Mutating a minibinder against a Penicillium AA1-like domain-containing protein

The target is an AA1-like domain-containing protein from Penicillium, possibly a single domain of it.

Target sequence: MKFLGIIQFLSIASALASSHRRAQPLEIQGLSANQYSNITLSTLHFTVHDPSTDVTDDCNVSWNTSSINQPGLAPRKCLRGQFEFGFRYGIGNIENFTLVVQQVNGSAQGSSVVTAYRRNPDWICLQNPVQGVKERCVWNGTLSINV

Starting minibinder: MDFDLSKFKLIEEDDNTRVYAFEDDEGGILLLAVEDGDEVNVYQFLPPASRSEADDFIEYLRSR

This is the structural model for those sequences.
């Protein structure tokens, strides 16, 4: 007699694609961010180095500390024009954000969460670390961004 | 961006460019504000820059 009940299922072919590509991560060095005292200014800086090409760039941004004027995902060029960067969800405070870095006219792109919370002790934030600075966060060492 | 340059010290000026420094108590430069026409760009230094290092950075900006 007739079989009723058609169950269509997709066979998930396990593509055991062995990745034999070796993309070297981008190296983010000197990552720091500051909120200044007595001026309504915040800043962030890092250098990016691509070990595969030995290209280096310097990336800077400043903004009014109010959340309305914070930098967002729209990319901004680094000083040498080799890379650009942005903040996936904005940078509402310097303690927590997602950094996106990408190569200008190329395919290298990656992101990293930068946070002072929980089990990521590498983003160290201090209150009033020196006169003129209300809060400073510094990445301990090199931040690797997989591309 | 509107922020208060009166807390900065003018350190260099030519026909189209002004450079201001925001310094710590020891004279180390925490920030350079580079005014070029109607645009102002602000750069941080960590550790604070000496005047010589700031001058080198200004020259780098000019040459890029």
């Amino acid at each position: 007699m007739k079989f009723l009940g058609i169950i269509q299922f997709l066979s998930i072919a396990s593509a055991l694609a062995s990745s034999h590509r070796r993309a070297q991560p981008l190296e983010i060095q000197g990552l720091s961010a500051n909120q200044y005292s007595n001026i309504t200014l915040s800043t962030l800086h890092f250098t990016v180095h691509d070990p595969s090409t030995d290209v280096t760039d310097d990336c800077n941004v400043s903004w009014n500390t109010s959340s309305i004027n914070q930098p967002g995902l729209a990319p901004r060029k680094c000083l040498r024009g080799q890379f650009e960067f942005g903040f996936r969800y904005g940078i509402g405070n310097i303690e927590n954000f997602t950094l996106v870095v990408q190569q200008v006219n190329g395919s290298a792109q990656g992101s990293s969460v930068v946070t002072a919370y929980r089990r990521n002790p590498d983003w160290i934030c201090l209150q009033n670390p020196v006169q003129g600075v209300k809060e400073r966060c510094v990445w301990n060492g090199t931040l690797s961004i997989n591309v | 961006m509107d922020f208060d340059l009166s807390k900065f010290k003018l350190i260099e000026e030519d026909d189209n460019t002004r450079v201001y420094a925001f310094e710590d108590d020891e004279g180390g430069i925490l920030l350079l504000a580079v005014e070029d026409g109607d645009e102002v760009n602000v750069y941080q230094f960590l550790p604070p820059a000496s005047r010589s290092e700031a001058d080198d950075f200004i020259e780098y900006l000019r040459s890029r």

The binder sits against the target's strands and neighboring loops. From its fourth strand, Gln44 hydrogen-bonds to target Ser32, Asn34 and Thr43. Binder Phe22 and Leu31 lie against target Tyr36, binder Leu46 meets target Arg136, and the binder's helix reaches target Leu79. All structures and binding outcomes here are computed predictions, not measurements. Each design is compared with the parent sequence, meaning the best one so far.

1. Problem: Is F22L predicted to harm or help the complex? Solution: It is very harmful. Phe22, on the binder's second strand, packs against target Tyr36 and Ile39, while the leucine version has no reliable pose. The smaller side chain probably cannot replace the ring's broad surface.

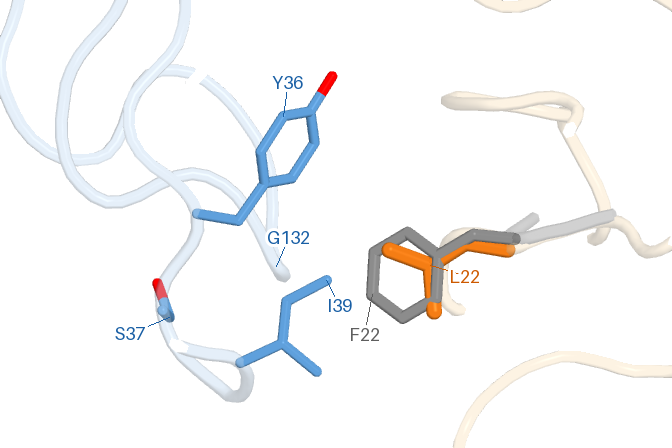
F22L near target Tyr36, Ile39 and Gly132, with the old side chain gray, the new one orange and target residues blue. Only one of the repeated predictions is pictured each time, with dashes for its possible hydrogen bonds; the text goes by what most predictions agree on, which may be fewer bonds.

2. Problem: Does F22L+L30F+Q44M improve predicted recognition of the target? Solution: No, it worsens sharply. No dependable pose emerges. Methionine cannot reproduce Gln44's hydrogen bonds, and phenylalanine enlarges binder residue 30, which only grazes the target, but F22L alone could account for the decline.

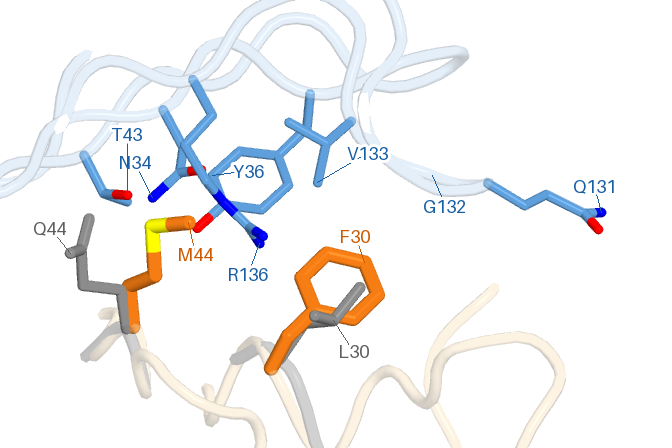
Q44M and L30F, overlaid on the parent's pose, near target Asn34, Tyr36, Thr43 and Val133.

3. Problem: If you tried K7T+Y43F+Q44M, what would you anticipate for binding? Solution: A steep predicted decline. In the parent, binder Lys7 touches target Ile39 and binder Tyr43 touches target Asn60. The mutant's placement is uncertain; losing Gln44's amide is a plausible cause, though it is not isolated.

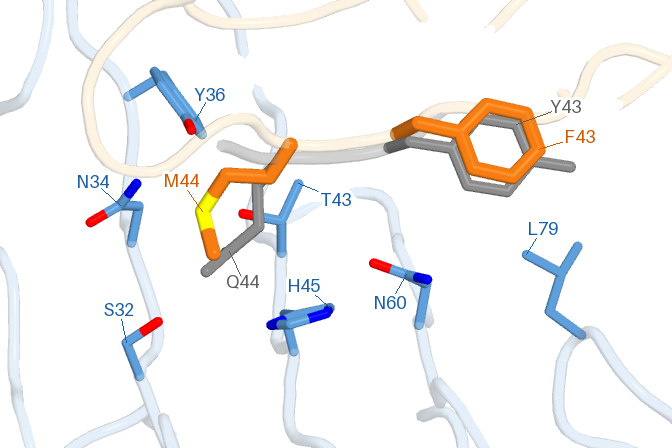
Q44M and Y43F near target Ser32, Asn34, Thr43 and Asn60.

4. Problem: Is F3V harmful or helpful to the modelled complex? Solution: Helpful. Phe3, in the binder's opening loop, rests on target Leu41, whereas valine makes no lasting contact. Binder Val42 also stops packing against target Ser62. These losses do not explain the gain. F3V joins the parent sequence.

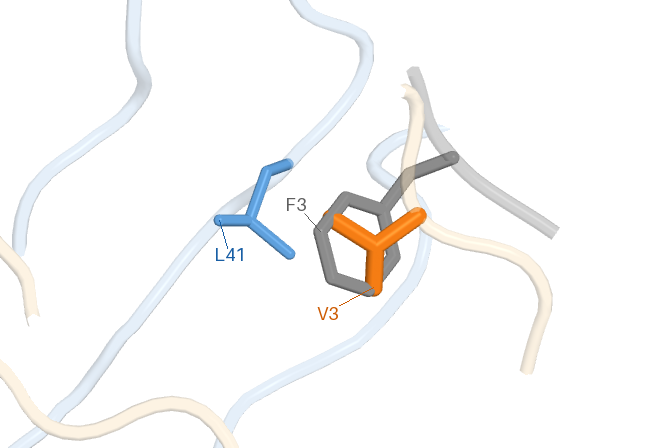
F3V beside target Leu41.

5. Problem: Does L46D confer better predicted recognition? Solution: No, it is much worse. This binder loop residue trades packing against target Arg136 for a hydrogen bond to target Ser32. Binder Gln44 loses its bond to target Asn34, and binder Asp25 its bond to target Gln131. Despite arginine's positive charge, the spot seems to prefer a nonpolar side chain.

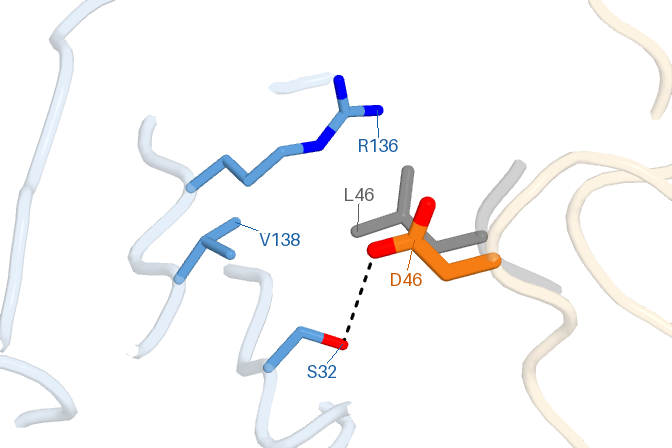
L46D near target Ser32, Arg136 and Val138.

6. Problem: What would you expect of binding with K7S+V42T+Q44P? Solution: A large predicted drop. The mutant has no trustworthy pose. Serine shortens the binder's reach toward target Ile39, and threonine alters a residue whose backbone bonds to target Asn60. Proline is especially suspect, since it removes Gln44's amide and tends to disrupt strands.

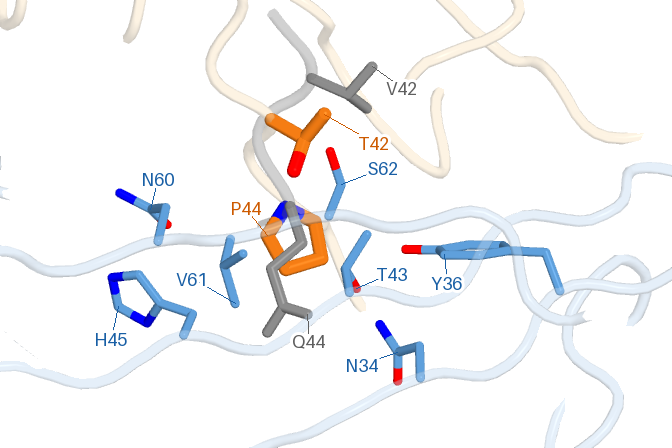
Q44P and V42T near target Asn34, Thr43, Asn60 and Ser62.

7. Problem: Should F22Y+D36E+L46H harm or help the complex? Solution: It is predicted to do great harm, leaving the pose unresolved. Binder Asp36 has no steady contact to lose. Tyrosine adds a hydroxyl beside target Ile39 and Gly132, and histidine replaces the leucine against target Arg136; either might upset nonpolar packing.

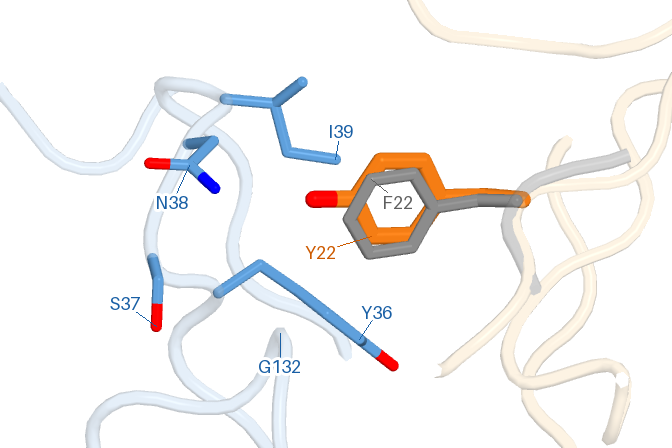
F22Y near target Tyr36, Asn38, Ile39 and Gly132.

8. Problem: Does M1V+D4Y+Q44H improve modelled recognition? Solution: No, it falls a long way. Binder Met1 lies against target Leu41, Ser62 and Trp63, and binder Asp4 brushes target Ile39. The mutant cannot be placed reliably. Histidine's rigid ring may miss Gln44's partners, although the three effects cannot be separated.

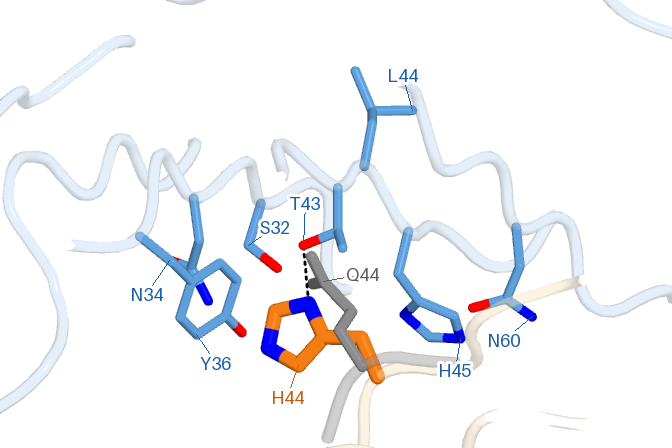
Q44H near target Ser32, Asn34, Thr43 and His45.

9. Problem: If you tried D4E+D24N+S50T, how would binding respond? Solution: An improvement is predicted. Binder Asp24 has no steady contact, but Asn24 packs against target Gln131 and bonds to its backbone, perhaps because an amide can donate hydrogen bonds. Binder Glu4 and Thr50 add no contacts. Binder Phe22 shifts from target Tyr36 to Asn38, binder Leu30 settles against Tyr36, and binder Phe57 leaves target Leu79. D24N is the likeliest contributor, but is not tested alone. All three carry forward.

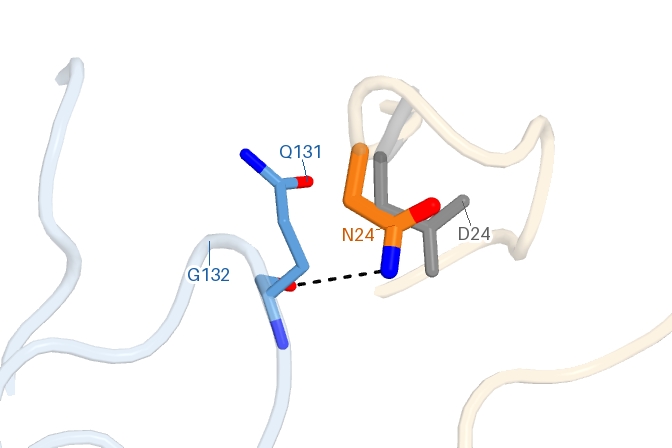
D24N near target Gln131 and Gly132, with the two designs superimposed.

10. Problem: Is M1N+N24Q+L46D expected to harm or help? Solution: To harm, severely. No credible pose remains. Asparagine replaces Met1's nonpolar chain, and the longer glutamine may overshoot target Gln131, but L46D is already damaging by itself.

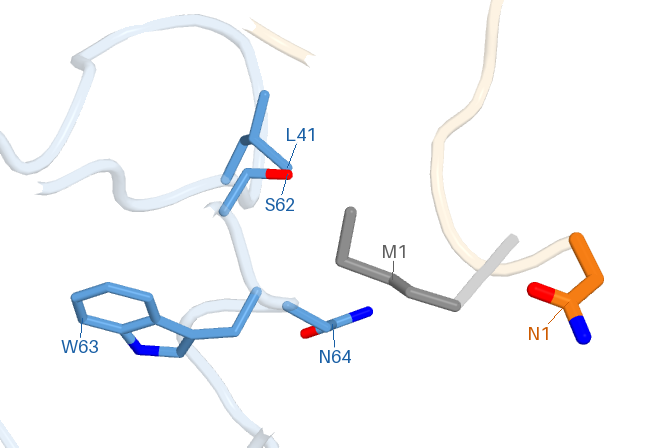
M1N, overlaid on the parent's pose, near target Leu41, Ser62 and Trp63.

11. Problem: Does L31F give better predicted recognition? Solution: No, far poorer. Leu31, on the binder's third strand, packs against target Tyr36; with phenylalanine the pose becomes uncertain. Both are hydrophobic, so size or shape probably matters here.

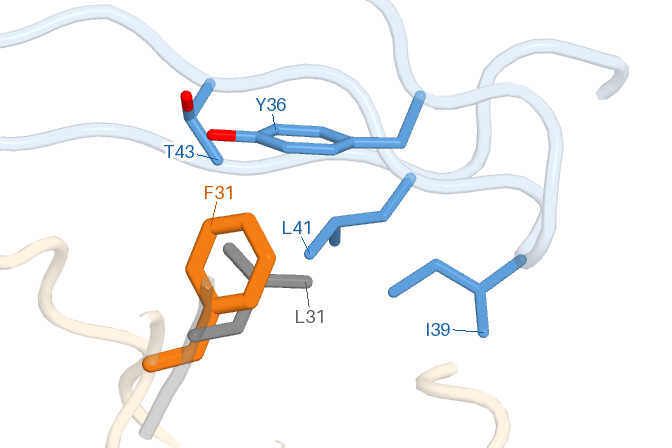
L31F near target Tyr36, Ile39, Leu41 and Thr43.

12. Problem: What binding outcome would you anticipate from L30I+N41K? Solution: A major predicted decline. Binder Leu30 fits against target Tyr36, Gly132 and Val133, while binder Asn41 makes no steady contact. The mutant lacks a convincing pose, which could reflect isoleucine's different branching or lysine's added charge.

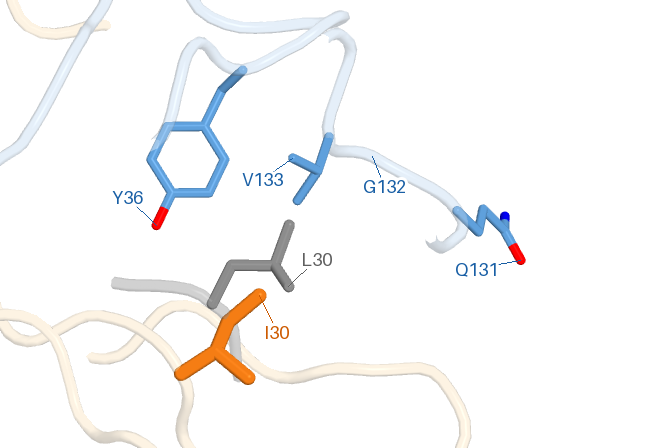
L30I near target Tyr36, Gly132 and Val133.

13. Problem: Is F22N+Q44D+R64Y harmful or helpful in the prediction? Solution: Harmful. Binder Asn22 bonds to target Asn38 but gives up packing on target Ile39. Binder Asp44 bonds to target Asn34, Thr43 and His45, losing target Ser32 and packing less widely. Binder residue 64 switches from target Leu79 to Arg80. The new polar contacts may preserve a pose without repaying the lost packing.

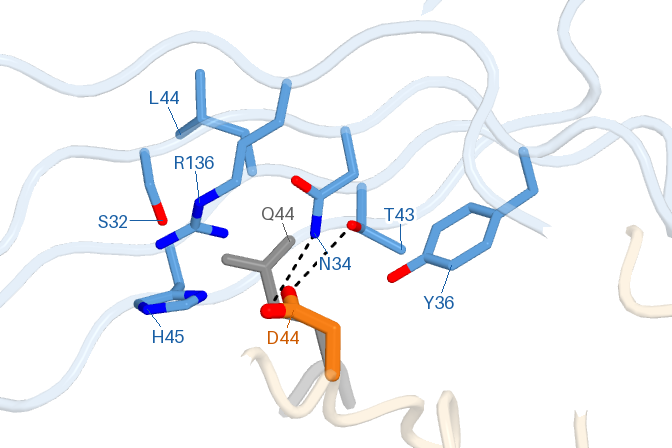
Q44D near target Ser32, Asn34, Thr43 and His45.

14. Problem: Does F22Y+Y43D+Q44L improve computed recognition? Solution: No, it deteriorates greatly, and no firm pose is found. Tyrosine adds polarity beside target Ile39, aspartate removes a ring touching target Asn60 and Leu79, and leucine cannot make Gln44's hydrogen bonds. Any of these could contribute.

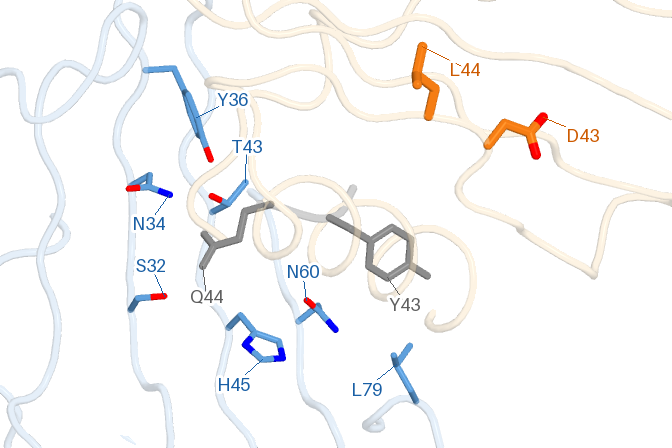
Q44L and Y43D, overlaid on the parent's pose, near target Asn34, Thr43, Asn60 and Leu79.

15. Problem: If you tried M1D+F57K, what would you expect for binding? Solution: A predicted improvement. Binder Asp1 only skims target Ser62, giving up Met1's packing. In the helix, Phe57 has no steady contact, and Lys57 just reaches target Asp58, perhaps adding electrostatic attraction. Binder Tyr60 and Leu61 take over from Tyr43 against target Leu79. Neither mutation can be credited alone, and both are kept.

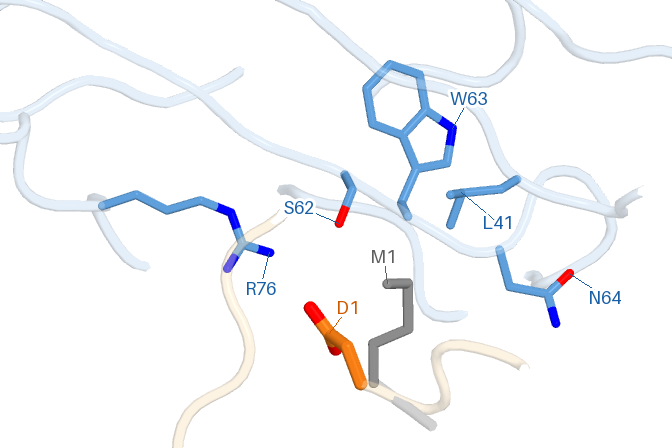
M1D near target Leu41, Ser62, Trp63 and Arg76.

16. Problem: Is L31E+Y60K predicted to harm or help the complex? Solution: It is very harmful. Charges replace binder side chains that pack against target Tyr36 and Leu79, and the pose is no longer dependable. Both surfaces probably suit uncharged partners better.

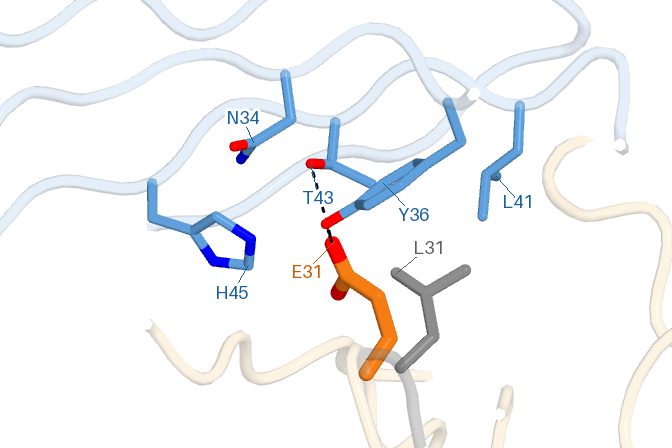
L31E near target Tyr36, Leu41 and Thr43.

The best design overall is design 15, carrying M1D+F3V+D4E+D24N+S50T+F57K. It is predicted to bind far better than the starting design, with a confidently modelled interface.

Final sequence: DDVELSKFKLIEEDDNTRVYAFENDEGGILLLAVEDGDEVNVYQFLPPATRSEADDKIEYLRSR

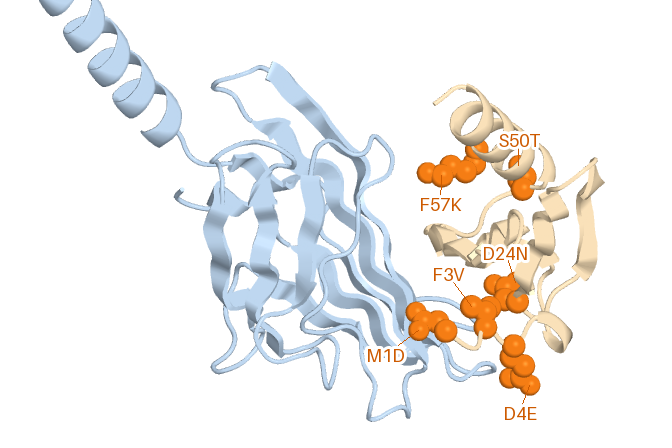
The final complex, with the target pale blue, the binder pale orange and side chains that differ from the start as orange spheres.

The predictions favor a closely fitted nonpolar patch on the binder: Phe22 against target Asn38 and Ile39, Leu30 and Leu31 against target Tyr36, and Leu46 against target Val133 and Arg136. Single mutations support the choices at 22, 31 and 46, arguing against leucine, phenylalanine and aspartate there, respectively.

They also favor amides at two binder positions: Gln44, bonding to target Ser32, Asn34 and Thr43, and Asn24, which joins Asp25 at target Gln131. Every design replacing Gln44 fares worse, though always alongside other mutations. Binder Lys7 and Phe8 cover target Ile39, and binder Tyr60 and Leu61 provide nonpolar contact with target Leu79. Large hydrophobic side chains appear unnecessary at binder positions 1, 3 and 57. The changes to avoid are those that resize the nonpolar patch, put charge into it, or remove Gln44's hydrogen bonds.